The target is an RNase III domain-containing protein from leotiomyceta, possibly a single domain of it.

Target sequence: MTERSVETILKYHFSNHELLEEALLAAGASVSSKDIQGDAKGNKRLALLGDSVLQEAVLEPWYNSKESTEEGHNRVKSLCGNKRLKEIAQRSGISDFIAKNPCQEGQVPQETAASTVEALVGAVYIDCGEDISKVHQVLEAIDFFKE

Starting minibinder sequence: NSSMSRREFERQNGELKREIAAARRELRRALRDPSSTEAEAARLHDRLTELIFERFELIEKARQ

In silico complex, binder last:
């Protein structure tokens, strides 16, 4: 029986599982439900770090292309936007692991899904010792660059 | 046809890489500092974003 986990989805094994738990904690979840432990701000700060790491990771393939500056900027906007990040969270299965208010029904909100993907990227970045190439491996595992 | 010498590019790119690394470490430090405000974390992220795009523009300029 194959155990489903975020580590399986990312093809990455965390040394510090507290980083993974923080990344999966939606903002406000611990305030809204007594069954959820953690900081009320959830993954928001980790997501800020992850956003910066994502921007750099997305720009790296562009450095080696012959595409125009405008094409490069448009690529960053399309790949790092909240709509795209929600799509990644949904199709990868990451959305299923977000710790959120259990009374919330339906799809995970766009900002929550996007923040979780960013926070996971930030968590990997910290856990692996600030190695962008490891971040690229995780992005490939979730088919980040595929349409 | 303006162009940047390879030595000048290497100097500026190296400096930006160090500034980006330092700015990212500052943001990372703020993540764990209970006295750090949300506004301070956002300011650090904004500065980091500016440096990342500045390096992007430098590389594109050097390719021309």
């Amino acid at each position: 029986m194959t155990e489903r986990s975020v580590e399986t989805i990312l093809k990455y094994h965390f040394s510090n599982h507290e980083l993974l738990e923080e990344a999966l904690l939606a903002a406000g979840a611990s305030v809204s439900s007594k069954d959820i432990q953690g900081d009320a701000k959830g993954n928001k700060r980790l997501a800020l770090l992850g956003d910066s790491v994502l921007q750099e990771a997305v720009l790296e393939p562009w450095y080696n292309s012959k595409e125009s500056t405008e094409e490069g900027h448009n690529r960053v906007k399309s790949l790092c936007g909240n709509k795209r990040l929600k799509e990644i969270a949904q199709r990868s299965g990451i959305s299923d692991f977000i710790a959120k208010n259990p009374c919330q029904e339906g799809q995970v909100p766009q900002e929550t899904a996007a923040s979780t993907v960013e926070a996971l990227v930030g968590a990997v970045y910290i856990d692996c010792g600030e190695d962008i190439s490891k971040v690229h491996q995780v992005l490939e595992a979730i088919d980040f660059f595929k349409e | 046809n303006s162009s940047m010498s390879r030595r000048e590019f290497e100097r500026q790119n190296g400096e930006l890489k160090r500034e980006i690394a330092a700015a990212r470490r500052e943001l990372r430090r703020a993540l764990r500092d209970p006295s750090s405000t949300e506004a301070e974390a956002a300011r650090l992220h904004d500065r980091l974003t500016e440096l990342i795009f500045e390096r992007f523009e430098l590389i594109e300029k050097a390719r021309q």

All structures and binding effects described here are computational predictions that experiments have yet to test.

Trial 1 introduces L27A in the binder's first helix, and predicted affinity falls. L27 lies against target L49, whereas the alanine variant cannot be placed on the target with confidence. Trimming leucine to a methyl group probably removes useful hydrophobic contact, so the starting sequence remains the working design.

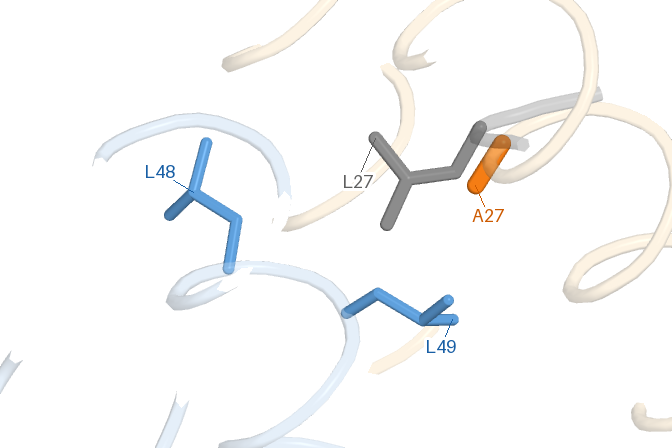
L27A near target L48 and L49, with the old side chain in gray, the new one in orange and target residues in blue. In every panel, a dashed line is a polar contact in that particular model; a bond that most other predictions lack is treated as absent in the text.

Trial 2 combines A41R and F53Y in the second helix, and the variant scores below the working design. A41 only grazes target R45 and L48, while arginine brings positive charge close to target K41 and R45. Binder A30 and S36 also lose their backbone hydrogen bonds to target R45, although L31 gains one. Position 53 stays in faint contact with target Q55 and V76. Charge repulsion is a plausible cause, though A41R is not tested alone. Neither mutation is kept.

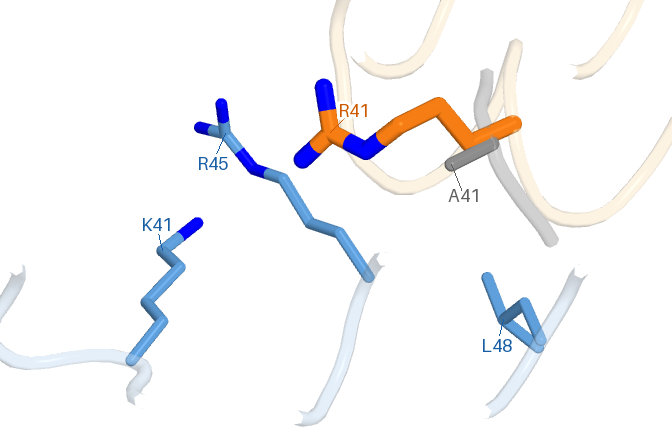
A41R with target K41, R45 and L48.

In trial 3, A42F, F56L, E57N and R63E together are disfavored by the calculation and are dropped. Beforehand, F56 rests on target L59, W62, G72 and H73, and R63 hydrogen-bonds to the backbone of target S65 and E67; A42 and E57 make little or no contact. The variant has no reliable bound structure. A shorter side chain at 56 or the charge reversal at 63 could be responsible, but the effects cannot be separated.

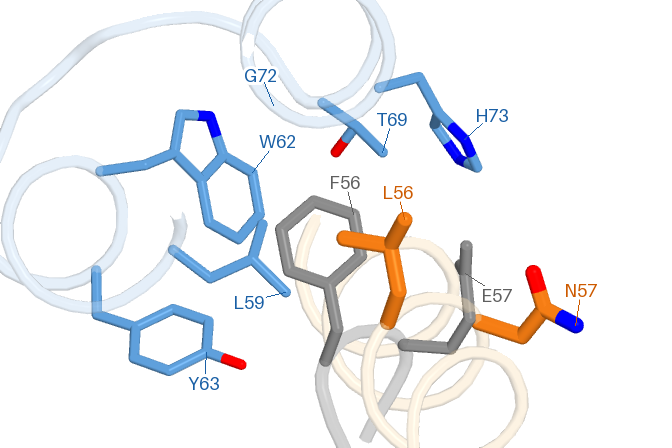
F56L and E57N with target L59, W62, Y63, T69, G72 and H73.

Trial 4 pairs L31E with F56M, and predicted affinity rises sharply. At the end of the first helix, E31 retains leucine's contact with target R45 and trades packing on target L46 and L49 for a hydrogen bond to the L49 backbone. Its negative charge may suit the neighboring arginine. M56 keeps target L59, W62 and G72 and touches T69 in place of H73, suggesting that a flexible hydrophobic chain fits this surface well. Nearby, binder E60 gains contact with target S68 and a hydrogen bond to the T69 backbone, while binder R28 loses its salt bridge to target E130. The credit belongs to the pair, and both mutations enter the working design.

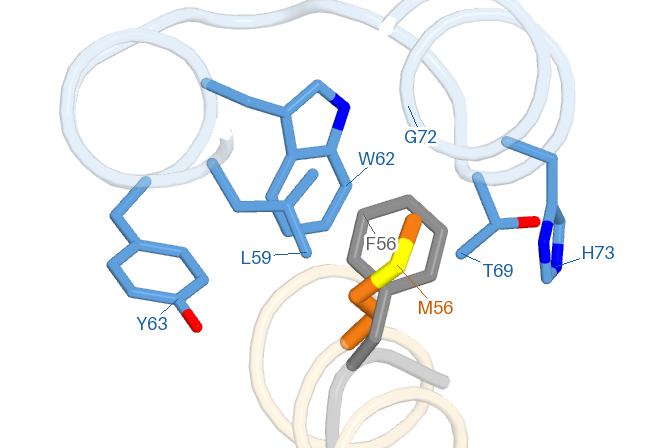
F56M with target L59, W62, Y63, T69, G72 and H73.

With H45Q and E60R, trial 5 is much less likely to bind, by the model. Binder H45 had packed against target L48 and hydrogen-bonded to D51, while binder E60 had accepted a hydrogen bond from the backbone of target T69. Arginine's side chain cannot act as that acceptor, and glutamine lacks histidine's ring. Either change may explain why no dependable pose emerges, and both are rejected.

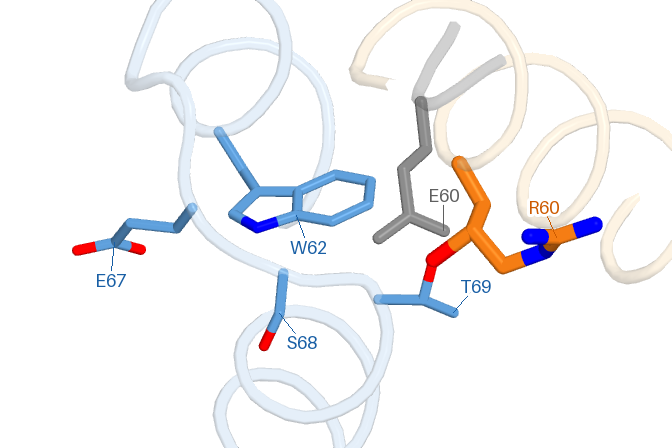
E60R with target W62, E67, S68 and T69.

Trial 6 tests R24Q alone, which is far inferior by the score. R24, in the first helix, lies along target L49, V53 and Y125, hydrogen-bonds to S52 and forms a salt bridge with E56. With glutamine, the placement of the binder becomes uncertain. A shorter, neutral, polar side chain presumably replaces neither the nonpolar packing nor the charge pairing, and the substitution is discarded.

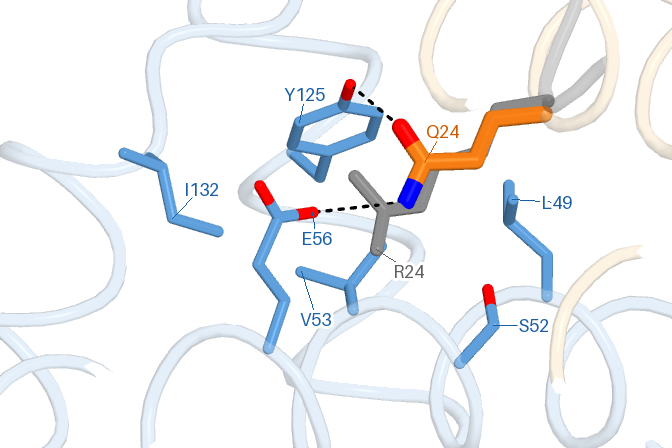
R24Q with target L49, S52, V53, E56, Y125 and I132.

F53Y returns on its own in trial 7 and scores level with the working design. Both rings lean on target H73, and the added hydroxyl finds no hydrogen-bonding partner on the target. This tolerance hints that A41R was the costlier mutation in trial 2, although the background has since changed. F53 stays.

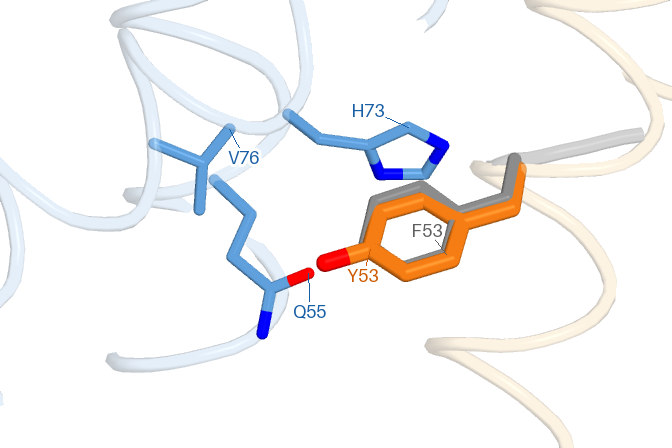
F53Y with target Q55, H73 and V76.

Trial 8 makes R24L, F53Q, R55M and I59F, and predicted affinity drops steeply. Besides giving up the polar bonds of R24, the set removes the ring that meets target H73 and the hydrogen bond from binder R55 to target Y63. It also adds bulk where I59 fits against target W62 and Y63. With no trustworthy complex to inspect, blame cannot be assigned to any one mutation, and none is retained.

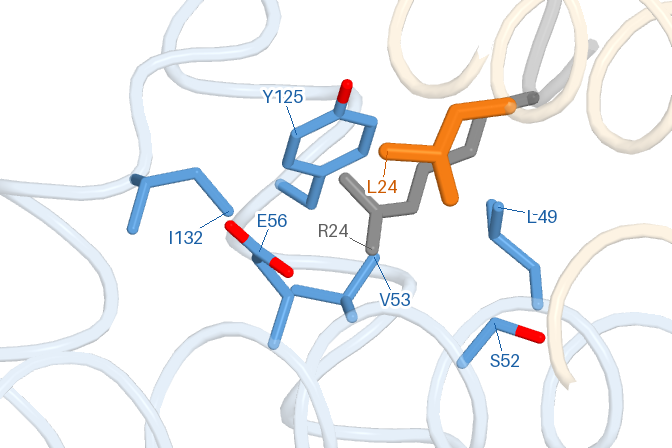
R24L with target L49, S52, V53, E56, Y125 and I132.

In trial 9, A41L is favored by the calculation. Alanine only brushes target L48, whereas leucine reaches target R45 and packs against it. Binder D33, in the loop between the helices, also gains a backbone hydrogen bond to that arginine. Leucine probably covers the nonpolar part of the target side chain without the repulsion that R41 brought. The mutation is carried forward.

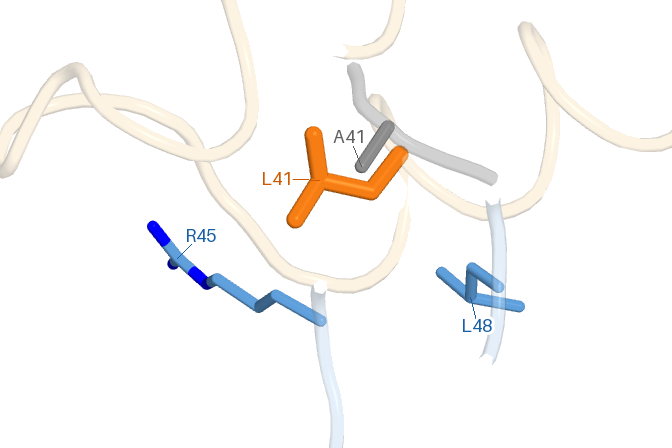
A41L with target R45 and L48.

Trial 10 brings together K17Q, R24L, L27H and L48V, and the result is superior by the score. L24 forgoes arginine's hydrogen bonds and salt bridge but packs against target S52, V53 and E56. H27 preserves contact with target L48 and L49 and adds a hydrogen bond to S52, while binder R28 now lies on target L49, Y125 and E130. Binder V48 touches target S52 as leucine did, and position 17 remains off the interface.

These neighbors may compensate for the lost arginine, with H27 supplying the bond to the target serine and R28 covering the vacated hydrophobic surface. R24L, also present in trial 8, thus appears to depend on its context. No mutation is isolated here, and all four join the working design.

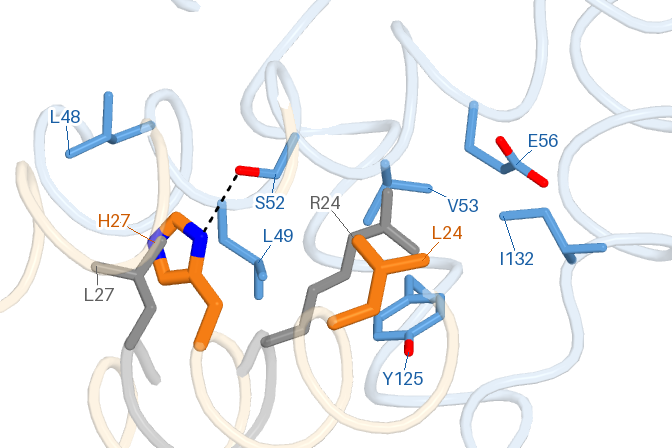
R24L and L27H with target L48, L49, S52, V53, E56 and Y125.

R25H and A42M, in trial 11, leave predicted affinity essentially unchanged. H25 maintains contact with target E130 and adds a hydrogen bond to it, and M42 packs against target L48, which alanine scarcely reached. The extra contacts do not translate into a better score, for no evident reason, and neither mutation is adopted.

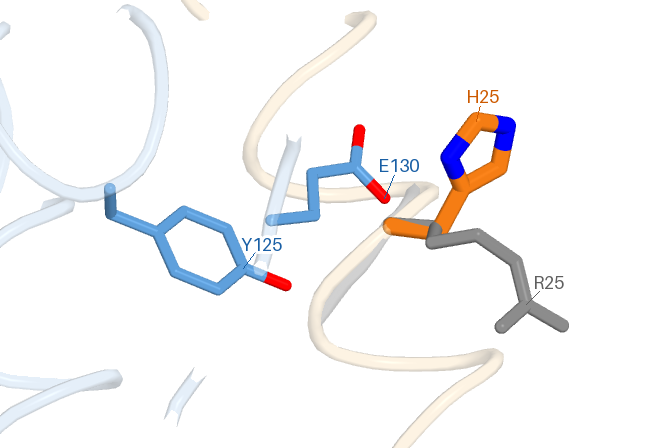
R25H with target Y125 and E130.

Trial 12 applies D33E and R63G, and the variant is about as likely to bind as before, by the model. The loop residue keeps its backbone hydrogen bond to target R45, as expected for a main-chain interaction. G63 loses the contact with target K66 and all of arginine's hydrogen bonds to the backbone of target W62, Y63, S65 and E67. These bonds may be worth little at the exposed end of the binder, where water competes for them. The working design is unchanged.

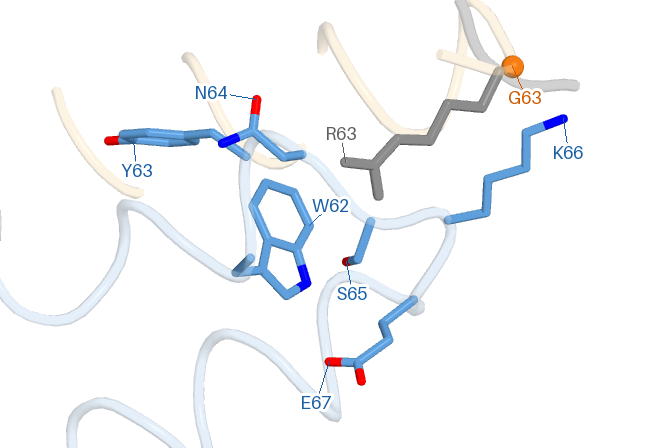
R63G with target W62, Y63, N64, S65, K66 and E67.

In trial 13, R32G with M56Q scores far below the working design, and the model finds no convincing way to dock the variant. R32 had formed a salt bridge with target E22 and touched I126; glycine can do neither and tends to weaken helices. Q56 is close to methionine in length but offers a polar amide to the surface around target L59 and W62. Either change could be costly, and both are set aside.

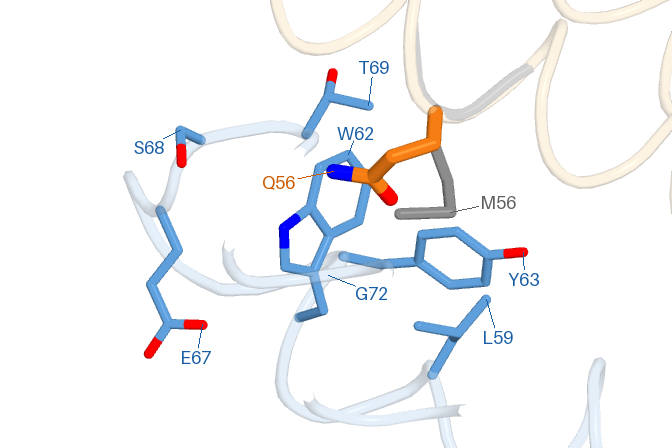
M56Q, with the variant laid onto the earlier design's pose, near target L59, W62, Y63, T69 and G72.

Trial 14 comprises A30S, E31V, E38Q and I59L, and predicted affinity declines. V31 is no longer a negative charge near target E22, but it loses contact with target L49 and the hydrogen bond to the L46 backbone that E31 makes in the working design. Q38 gives up a salt bridge with target K41, and binder H45 loses its hydrogen bond to target Q55. S30 and L59 preserve their predecessors' contacts. Removing acidic groups beside the target's basic K41 and R45 is a reasonable explanation, though unproven. The set is not kept.

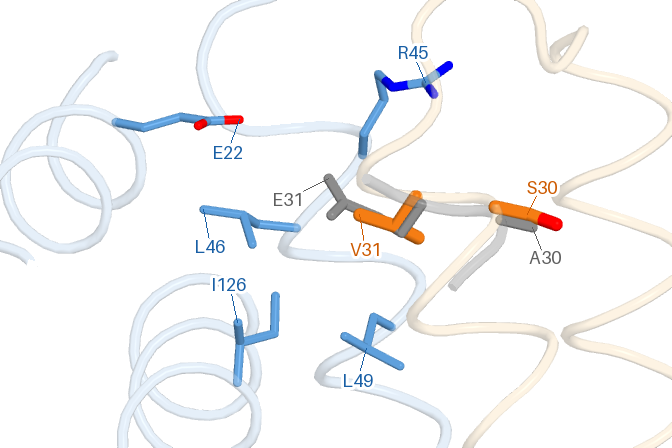
E31V and A30S with target E22, R45, L46, L49 and I126.

The calculation is indifferent to P34R, the loop mutation of trial 15. Proline and arginine alike make only glancing contact with target R45, so the new charge probably has room to avoid it. P34 is retained.

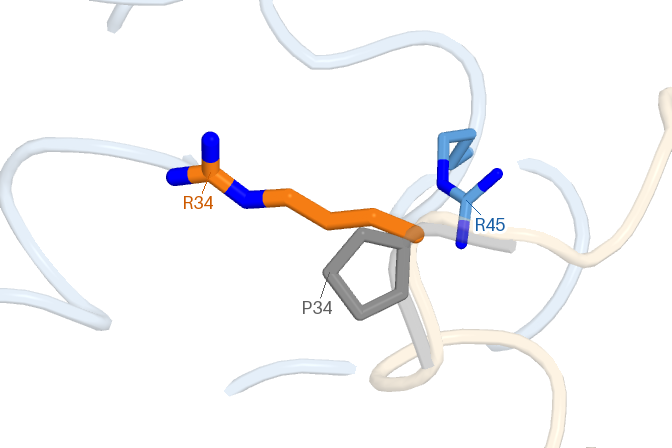
P34R with target R45.

Trial 16 couples L41T with F53I and is strongly disfavored by the calculation. Binder L41 had covered target R45, and F53 had rested on target H73; the variant yields no credible pose. Both replacements are smaller and β-branched, so they may fall short of those partners and destabilize the second helix. Neither is carried forward.

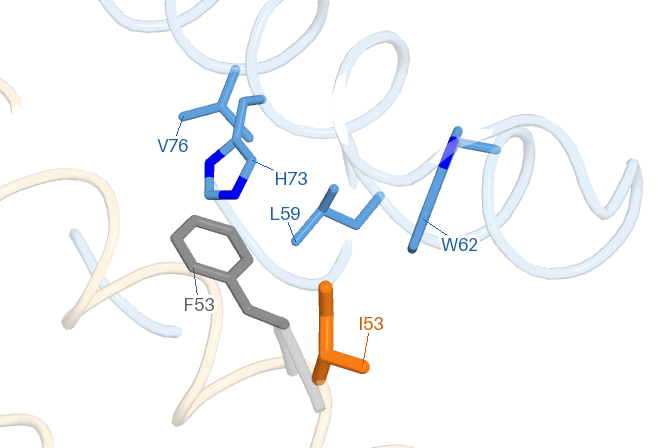
F53I with target L59, W62, H73 and V76.

For L24N, E31Y, M56Q and R63K in trial 17, predicted affinity falls heavily, and the bound arrangement is left in doubt. N24 and Q56 put polar amides where hydrophobic chains had met target V53 and W62, respectively. Y31 substitutes a bulky ring for the glutamate lodged against target R45, L46 and L49. R63K seems the least likely cause, given that glycine was tolerated there. All four are rejected.

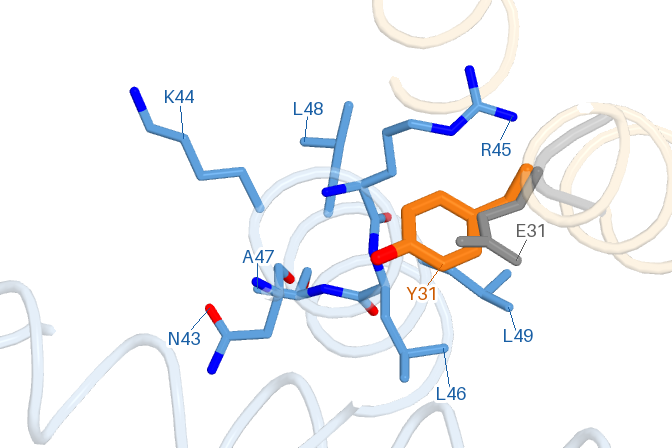
E31Y, with the variant laid onto the earlier design's pose, near target R45, L46, L48 and L49.

Trial 18 introduces R6P, A21K, R28V and R63W, which together score about the same as the working design. Positions 6 and 21 have no lasting target contact before or after. V28 still packs against target L49, Y125, I126 and E130 but lacks arginine's salt bridge to E130, suggesting that packing matters more than charge here. W63 touches target K66 without arginine's hydrogen bonds, again pointing to a permissive position. The mutations are not adopted.

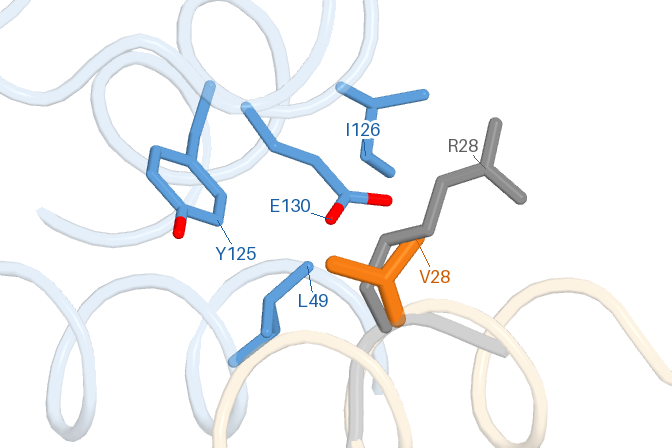
R28V with target L49, Y125, I126 and E130.

The best design overall is that of trial 10, carrying K17Q, R24L, L27H, L31E, A41L, L48V and F56M. Its interface is modelled with confidence, and it is far more likely to bind than the starting design, by the model.

Final sequence: NSSMSRREFERQNGELQREIAAALREHRRAERDPSSTEAELARLHDRVTELIFERMELIEKARQ

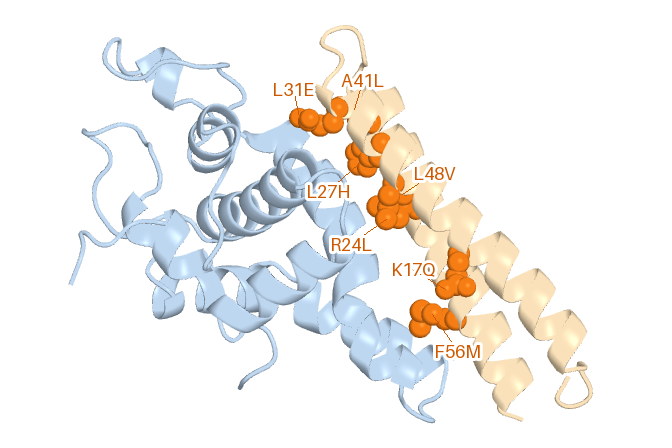
The final complex, with the target in pale blue, the binder in pale orange and side chains that differ from the start as orange spheres.

The predictions favor a binder whose first helix covers the target surface around L49, S52 and V53. Binder position 24 suits arginine or, alongside H27 and the other trial 10 mutations, leucine. Position 27 needs enough bulk to reach target L49, and position 28 appears to need packing more than charge. Around target K41 and R45, the preferred arrangement is leucine at binder position 41, glutamates at 31 and 38, and backbone hydrogen bonds from the turn between the helices.

Along the second helix, the favored design has histidine at 45 facing target D51 and Q55, an aromatic ring at 53 against target H73, methionine at 56 on target L59 and W62, and glutamate at 60 bonding to target T69. Much of this evidence comes from combined mutations. Binder positions 25, 34 and 63 appear tolerant of change.

The calculations argue against alanine at 27 and glutamine at 24. Less directly, they also disfavor polar amides at 56, positive charge at 41 or 60, and loss of the ring at 53.